# Substitutions in a minibinder against a MalT-like TPR protein

The target was the MalT-like TPR region domain-containing protein from Thermogemmatispora aurantia.

Target sequence: MHHLLTTGQEGAHRRSIRLLDLSAALAQQGRLEEAIHWGMEALKSLEQTRSPRVLQRAIAVEHLLQPWRGESLLTPFTEHLAQLKASLSRGLPVSVAERRAE

Starting binder sequence: SPLRELAEAITKELGGFVSNVSVTMTPDGGVLVTIETNDDIPITFVSPKVSEETLERKIEEFERRAKELRKKLSDEEVEDELILFLIRRFSSLQ

The two are predicted to dock like this:
């Protein structure tokens, strides 16, 4: 069976958008750990699909997360998204090595 | 009731992608919305406590936003934008 394509895979694209929306909703309920869990899953999928539409959605969701910006739990999400924004706008592969080192 | 109106509005505007919409009152007087899509992941969000008048205004905003989006987006794109709109408008207070 042919494996999922890296671009245009609609199921993975739609799932990423759902996970980002779930993340935003959980954060606004104050359930930040759960929100980050699903947000990071969405960014992992975006790494593979490289969908510009999912990236735009992630940016929109990040704006909804602004009230929580000072929370250390959010740092992995915001740093990974920043990496993806830079990589996808330049057409370069995303690297998890650009995550904040702890 | 405004809760039923909200569920009906969501069902109408997201129709092809939604298998179930549940809108209930939370113990704190807020509004819990659960949207089950044809995918495996339900979207759940909670509005803080709101008056019926405010909820009616938010339903009208949702319907206006849907009309605007349908002028320029596909049905799938409209669904995606409306879900985010609901999260933004029903999750933030005042």
């Amino acid at each position: 069976m042919h494996h999922l394509l890296t671009t245009g895979q609609e199921g993975a694209h739609r799932r990423s958008i759902r996970l980002l929306d779930l993340s935003a909703a959980l954060a606004q309920q104050g359930r930040l750990e759960e929100a980050i869990h699903w947000g990071m899953e969405a960014l992992k999928s975006l790494e593979q699909t490289r969908s510009p539409r999912v990236l735009q959605r992630a940016i929109a969701v990040e704006h909804l997360l602004q009230p929580w910006r000072g929370e250390s739990l959010l740092t992995p999400f915001t740093e990974h998204l920043a990496q993806l924004k830079a990589s996808l706008s330049r057409g370069l592969p995303v690297s998890v090595a650009e995550r904040r080192a702890e | 009731s405004p809760l039923r109106e909200l569920a009906e509005a969501i069902t109408k505007e997201l129709g092809g992608f939604v298998s179930n919409v549940s809108v209930t009152m939370t113990p704190d007087g807020g509004v819990l919305v659960t949207i089950e899509t044809n995918d495996d992941i339900p979207i759940t969000f909670v509005s803080p406590k709101v008056s019926e008048e405010t909820l009616e205004r938010k339903i009208e905003e949702f319907e206006r936003r849907a009309k605007e989006l349908r002028k320029k987006l596909s049905d799938e794109e409209v669904e995606d934008e409306l879900i985010l709109f609901l999260i933004r408008r029903f999750s933030s207070l005042q």

All structures and binding effects here were predicted by a model, and experiments might show otherwise.

## The binder's third helix and the target's arginines

The first mutant of the binder had isoleucine in place of Glu13, glutamine in place of Asp80 and phenylalanine in place of Leu84. It was inferior by the score to the starting design, which remained the current lead. Binder Asp80 had formed a salt bridge with target Arg14, Leu84 had rested against target Arg57, and Glu13 had made no lasting contact. The mutant could not be placed reliably on the target, so the lost negative charge was only a plausible cause.

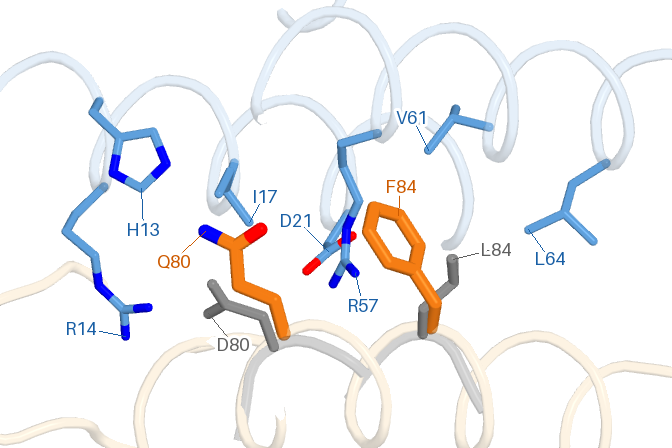
Phenylalanine in place of Leu84 and glutamine in place of Asp80, overlaid on the earlier pose, with old side chains gray, new ones orange and target residues, including Arg14 and Arg57, blue. Here and below, any dashes link polar atoms that lie close in one sampled model; only those that persist from model to model count as bonds in the text.

Methionine in place of Phe45, aspartate in place of Glu76 and glutamate in place of Asp80 gave an inferior score. Both original acids had paired with target Arg14, while Phe45 only grazed the target. No dependable binding mode emerged. Since both charges were preserved, the reach of each acid may have mattered too.

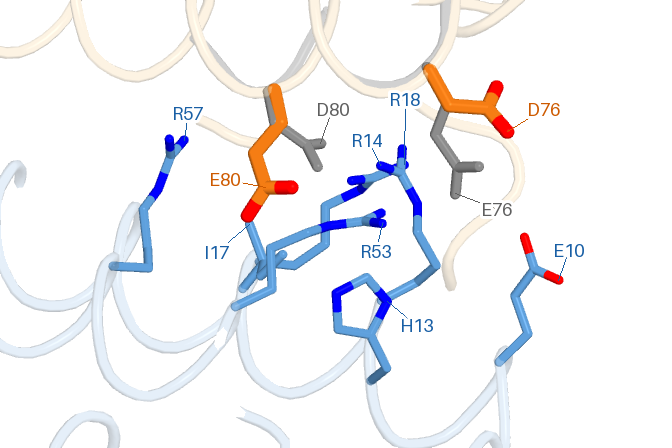
Glutamate in place of Asp80 and aspartate in place of Glu76, overlaid on the earlier pose near target Arg14 and Arg57.

With just glutamine in place of Asp80 and phenylalanine in place of Leu84, the binder was inferior by the score, and its placement was uncertain. The substitution at position 13 was therefore not needed for a decline. Glutamine can form hydrogen bonds but cannot make the salt bridge to target Arg14, although this pair did not separate that loss from the added ring.

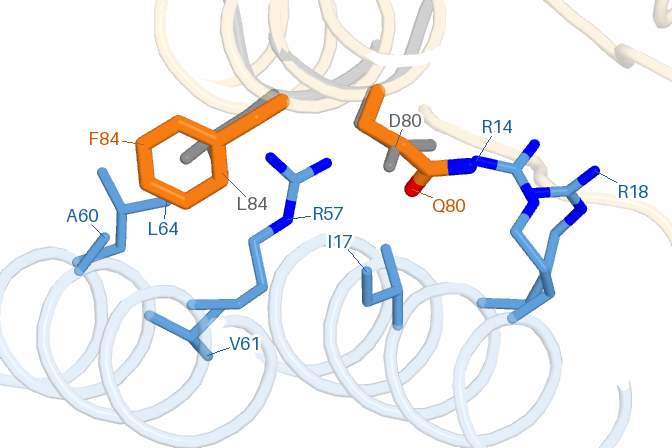
Glutamine in place of Asp80 and phenylalanine in place of Leu84, superimposed on the earlier pose beside target Arg14, Arg57 and Leu64.

## The binder's strands and helix face

The next mutant, with serine in place of Thr37, leucine in place of Ile41 and tyrosine in place of Arg88, scored as inferior. In the current lead, Thr37 lay against target Arg18, Ile41 against target Arg15 and Leu19, and Arg88 against target Leu64. Losing two beta-branched residues, which generally suit strands, may have contributed, but there was no trustworthy complex to inspect.

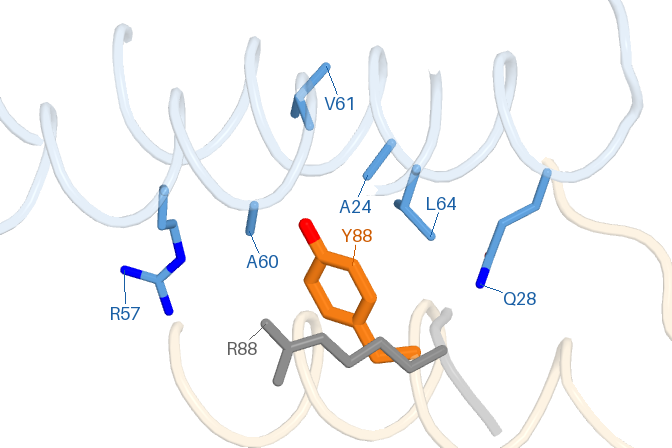
Tyrosine in place of binder Arg88, with target Gln28, Val61 and Leu64.

Glutamate in place of Thr37, asparagine in place of Val46 and tyrosine in place of Ser91 also proved inferior by the score. The original side chains had touched target Arg18, Gln29 and Gln28, respectively. An acid near an arginine can look attractive, yet this combination had no well-defined position on the target, and the cause stayed unclear.

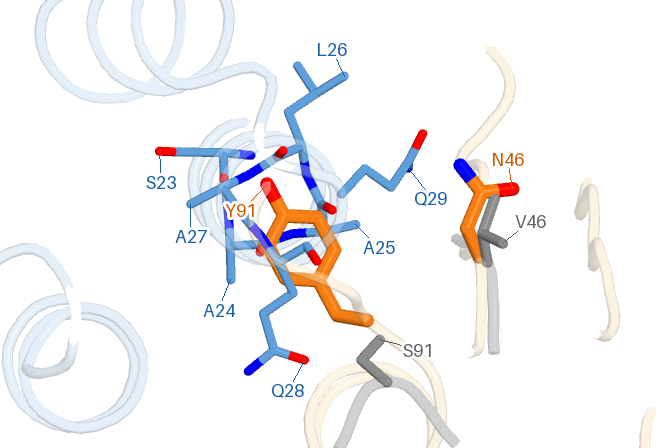
Tyrosine in place of Ser91 and asparagine in place of Val46, overlaid on the earlier pose near target Gln28 and Gln29.

Another mutant carried alanine in place of Glu76, serine in place of Asp80 and valine in place of Arg88. By the score it was inferior. It removed two acids that had paired with target Arg14 and shortened the side chain that had reached target Leu64. Either loss could have contributed, though the new contacts could not be established.

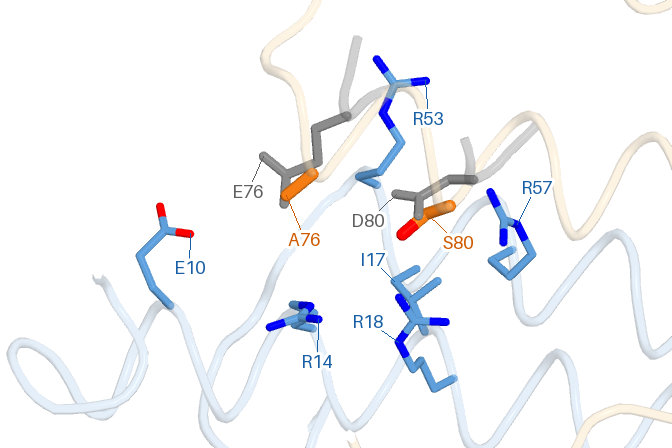
Serine in place of Asp80 and alanine in place of Glu76, with target Glu10, Arg14 and Arg57.

Combining alanine in place of Thr37, isoleucine in place of Glu81 and glutamine in place of Leu84 produced an inferior score. Binder Glu81 had formed a salt bridge with target Arg57 while Leu84 lay along it, and Thr37 had met target Arg18. Arginine offers both a charged tip and a nonpolar stem, and this mutant perhaps served both poorly. Its binding mode was unresolved.

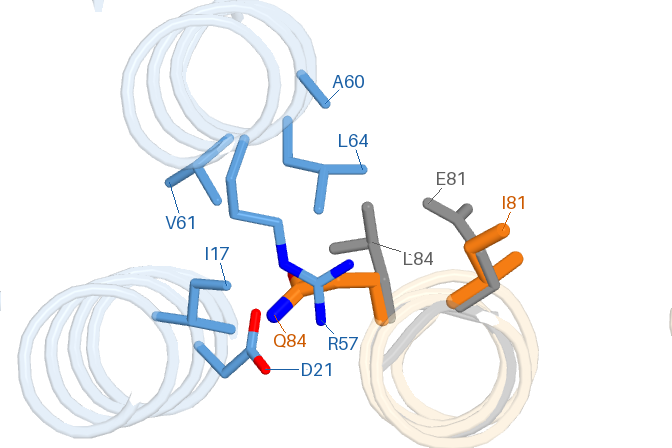
Glutamine in place of Leu84 and isoleucine in place of Glu81, superimposed on the earlier pose around target Asp21 and Arg57.

## Around target Leu64 and Gln28

Methionine in place of Ile35, phenylalanine in place of Leu84 and glutamine in place of Ser91 made a mutant that was superior by the score, and it became the current lead. Where leucine had touched only target Arg57, the larger ring also reached target Asp21, Ala60 and Leu64. Binder Gln91 added a hydrogen bond to target Gln28, while position 35 made no persistent contact before or after. The strands also gained contacts with target Arg18 and Leu22.

Better coverage of a partly nonpolar patch was a reasonable explanation, but no substitution was isolated. Phenylalanine at 84 had also appeared in the inferior mutants carrying glutamine at 80, which suggested that the ring could not make up for losing Asp80.

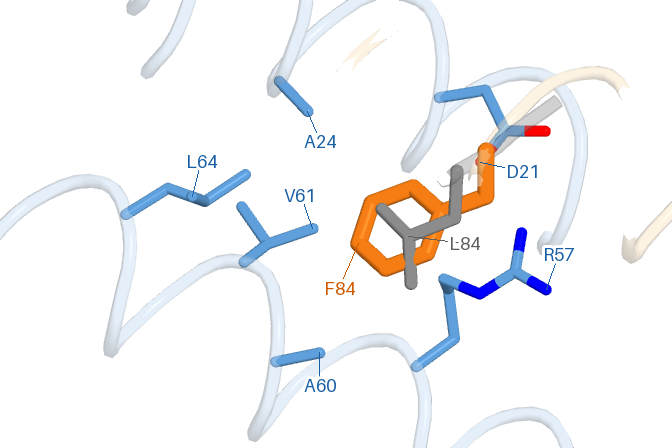
Phenylalanine in place of binder Leu84, among target Asp21, Arg57, Ala60 and Leu64.

On this new background, isoleucine in place of Phe17, leucine in place of Glu76 and methionine in place of Phe84 were together far inferior by the score. Binder Phe17 had only brushed target Arg14 and Arg18, and Glu76 had leaned on the former. No reliable complex was predicted. Flexible methionine may have filled the ring's space poorly, and removing an acid beside an arginine may have added to the cost.

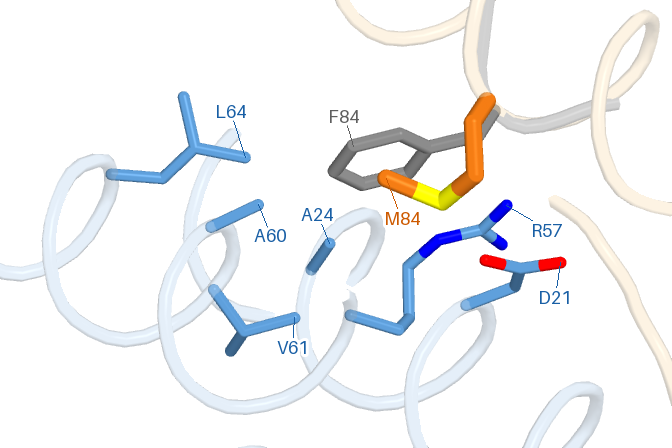
Methionine in place of binder Phe84, overlaid on the earlier pose near target Arg57, Ala60 and Leu64.

A mutant with glutamate in place of Asp39, leucine in place of Ile41 and tyrosine in place of Gln91 scored as inferior to the current lead. Glu39 kept the salt bridge to target Arg18. Tyr91 gave up the hydrogen bond to target Gln28 but reached target Trp68 and Leu64, bonding to the latter's backbone. Meanwhile, Leu41 lost target Leu19 and Leu22, binder Ile43 lost target Leu22, and binder Ile87 lost target Ala25. The lost nonpolar packing seemed to outweigh the new contacts.

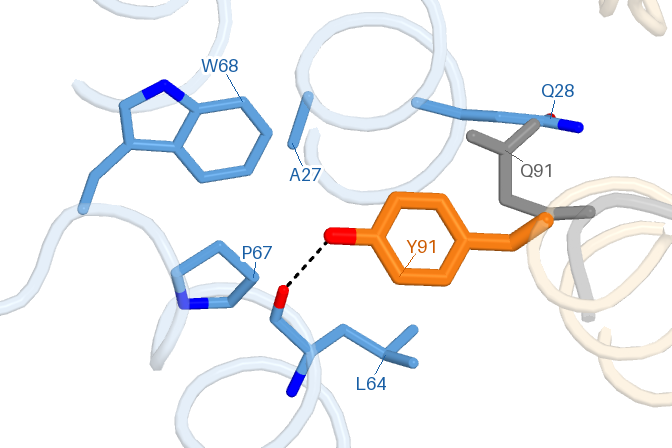
Tyrosine in place of binder Gln91, with target Gln28, Leu64 and Trp68.

## Around target Arg14, Arg18 and Arg53

Tyrosine in place of Phe17, lysine in place of Ile43 and glutamate in place of Asp80 yielded a far inferior score. In the current lead, Phe17 made only glancing contact, Ile43 sat against target Asp21 and Leu22, and Asp80 paired with target Arg53. A charge beside that leucine or an overlong acid might have disturbed the fit, but the mutant's placement was too uncertain to tell.

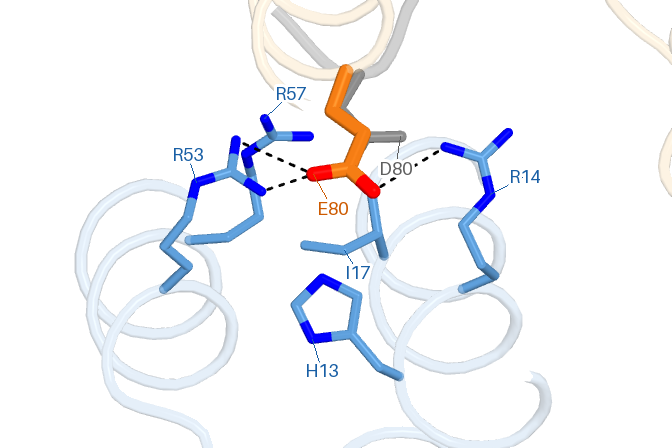
Glutamate in place of binder Asp80, with target Arg14, Arg53 and Arg57.

Next came alanine in place of Pro2, glutamate in place of Phe17 and leucine in place of Phe45. Superior by the score, this mutant became the current lead. In its loop, Glu17 formed salt bridges with target Arg14 and Arg18, which the ring had scarcely reached. Position 2 still lacked a stable contact, and position 45 still only skimmed target Ala25 and Gln29. Charge pairing was thus the likeliest explanation, though not tested alone. The gain came despite losses elsewhere, including the salt bridge from binder Glu79 to target Arg14.

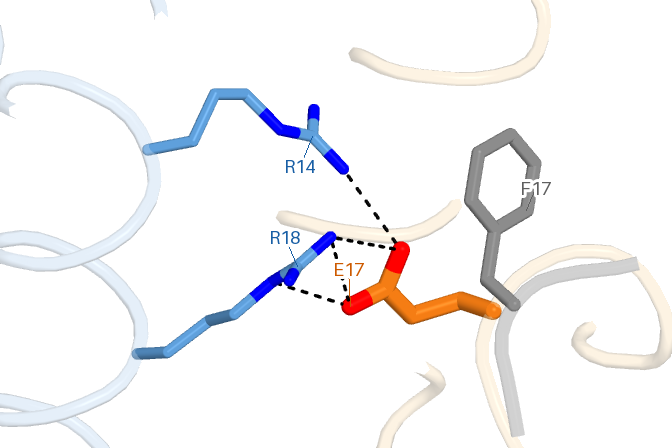
Glutamate in place of binder Phe17, beside target Arg14 and Arg18.

Leucine in place of Thr37 and aspartate in place of Glu77 gave a superior score, and both were carried into the current lead. On the second strand, Leu37 lay against target Arg18, which threonine had by then hardly touched. On the third helix, Asp77 turned a marginal contact with target Arg53 into a salt bridge. Binder Ile43 also picked up target Leu22 and Ala25. The shorter acid may have positioned its charge better, but the added packing could equally have been responsible.

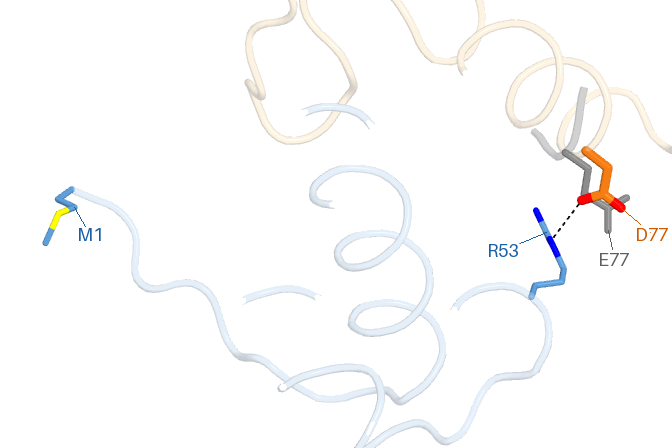
Aspartate in place of binder Glu77, with target Met1 and Arg53.

## The binder's helix, strands and adjoining loops

With serine in place of Phe84 and phenylalanine in place of Leu93, the binder was far inferior by the score. Phe84 had covered target Arg57, Ala60, Val61 and Leu64, and loop residue Leu93 had met target Gln28 and Trp68. Small, polar serine probably left the first patch exposed, though without a credible complex a poor fit at 93 could not be excluded.

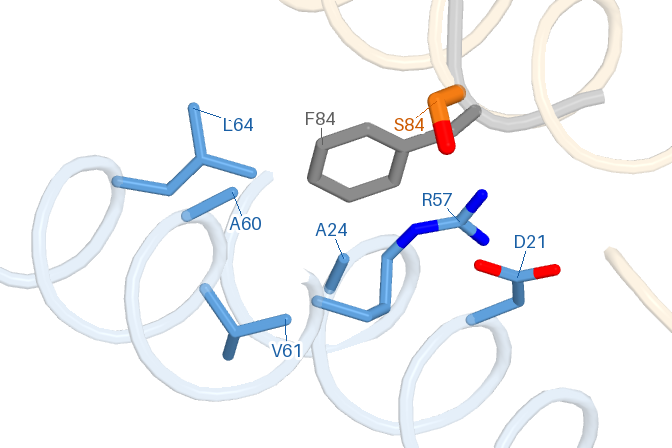
Serine in place of binder Phe84, superimposed on the earlier pose near target Ala60, Val61 and Leu64.

Alanine in place of Glu8 and proline in place of Asn38 left the score essentially unchanged, and neither was kept. Position 8, on the first helix, had no consistent target partner. Pro38 made closer contact with target Arg18, but binder Asp39 lost its salt bridge to that residue, so the effects may have cancelled.

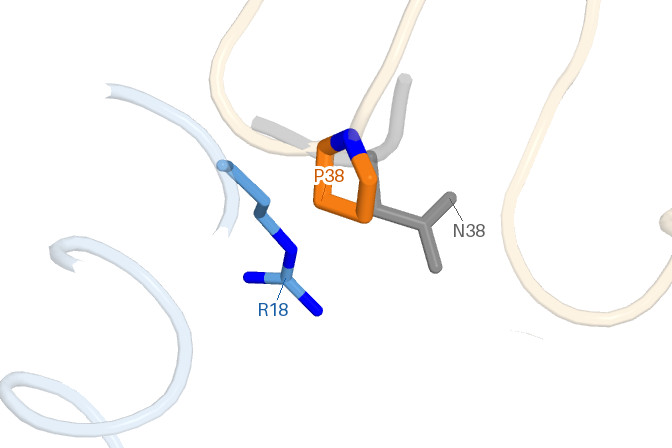
Proline in place of binder Asn38, next to target Arg18.

Phenylalanine in place of Asp80, serine in place of Arg88 and glutamine in place of Ser92 made a mutant that scored as far inferior. Asp80 had bridged target Arg14 and Arg53, Arg88 had rested on target Leu64, and Ser92 had been peripheral. An uncharged ring between arginines seemed a poor match, although no clear binding mode was available to confirm this.

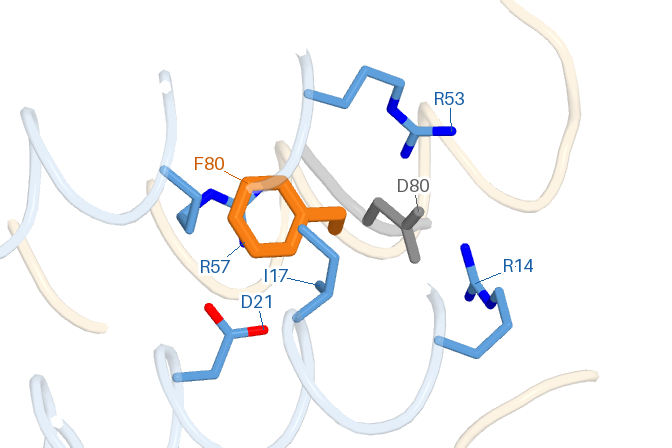
Phenylalanine in place of binder Asp80, overlaid on the earlier pose among target Arg14, Arg53 and Arg57.

A mutant with proline in place of Asn38, arginine in place of Pro42 and glycine in place of Ser92 was comparable by the score, so the current lead stood. Pro38 again settled against target Arg18, position 42 still only grazed target Leu22, and position 92 lost its faint contacts. The third strand gained target Leu19 and Asp21 but lost target Ala25, a rearrangement with no evident net benefit.

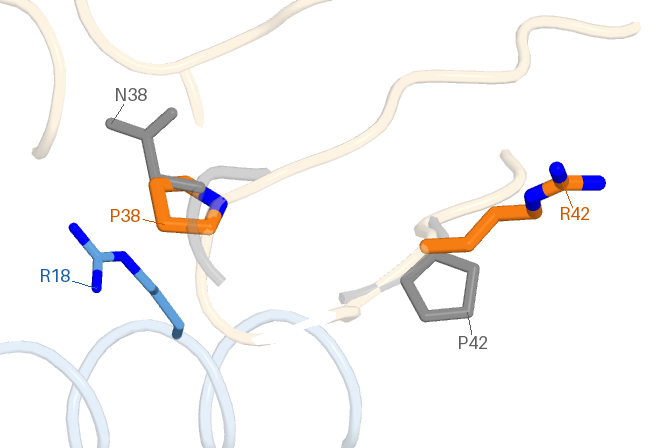
Proline in place of Asn38 and arginine in place of Pro42, with target Arg18.

## The whole interface

The best design was the mutant that introduced Leu37 and Asp77, and it also inherited Ala2, Glu17, Met35, Leu45, Phe84 and Gln91. It was far superior to the start by the score, and its interface was predicted with confidence.

Final binder sequence: SALRELAEAITKELGGEVSNVSVTMTPDGGVLVTMELNDDIPITLVSPKVSEETLERKIEEFERRAKELRKKLSDEDVEDELIFFLIRRFQSLQ

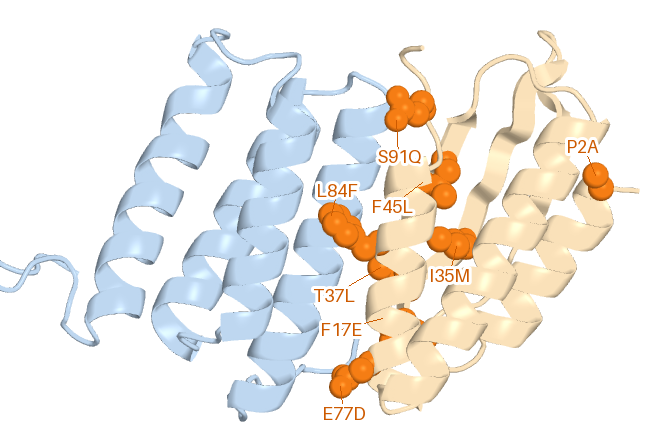
The final complex, with the target pale blue, the binder pale orange and side chains that differ from the start as orange spheres.

The predictions favored well-placed acids facing the target's arginines. Binder Glu17, Glu76 and Asp80 paired with target Arg14, Glu17 and Asp39 with target Arg18, Asp77 and Asp80 with target Arg53, and Glu81 with target Arg57.

They also favored substantial nonpolar side chains beside those charges: phenylalanine at binder position 84 over target Ala60, Val61 and Leu64, with Leu37, Ile41 and Ile43 along target Arg18, Leu22 and Ala25. Binder Ile83, Ile87, Arg88 and Leu93 extended the packing, while backbone hydrogen bonds from Thr44 and Ile87 engaged target Gln29 and Gln28.

The predictions argued most consistently against replacing Asp80, since every mutant that did so was inferior, even with glutamate. They also disfavored combinations that removed the ring at 84, changed Ile41 or Arg88, or put a charge at 43. Because substitutions always came in groups, these position-by-position preferences remained inferences.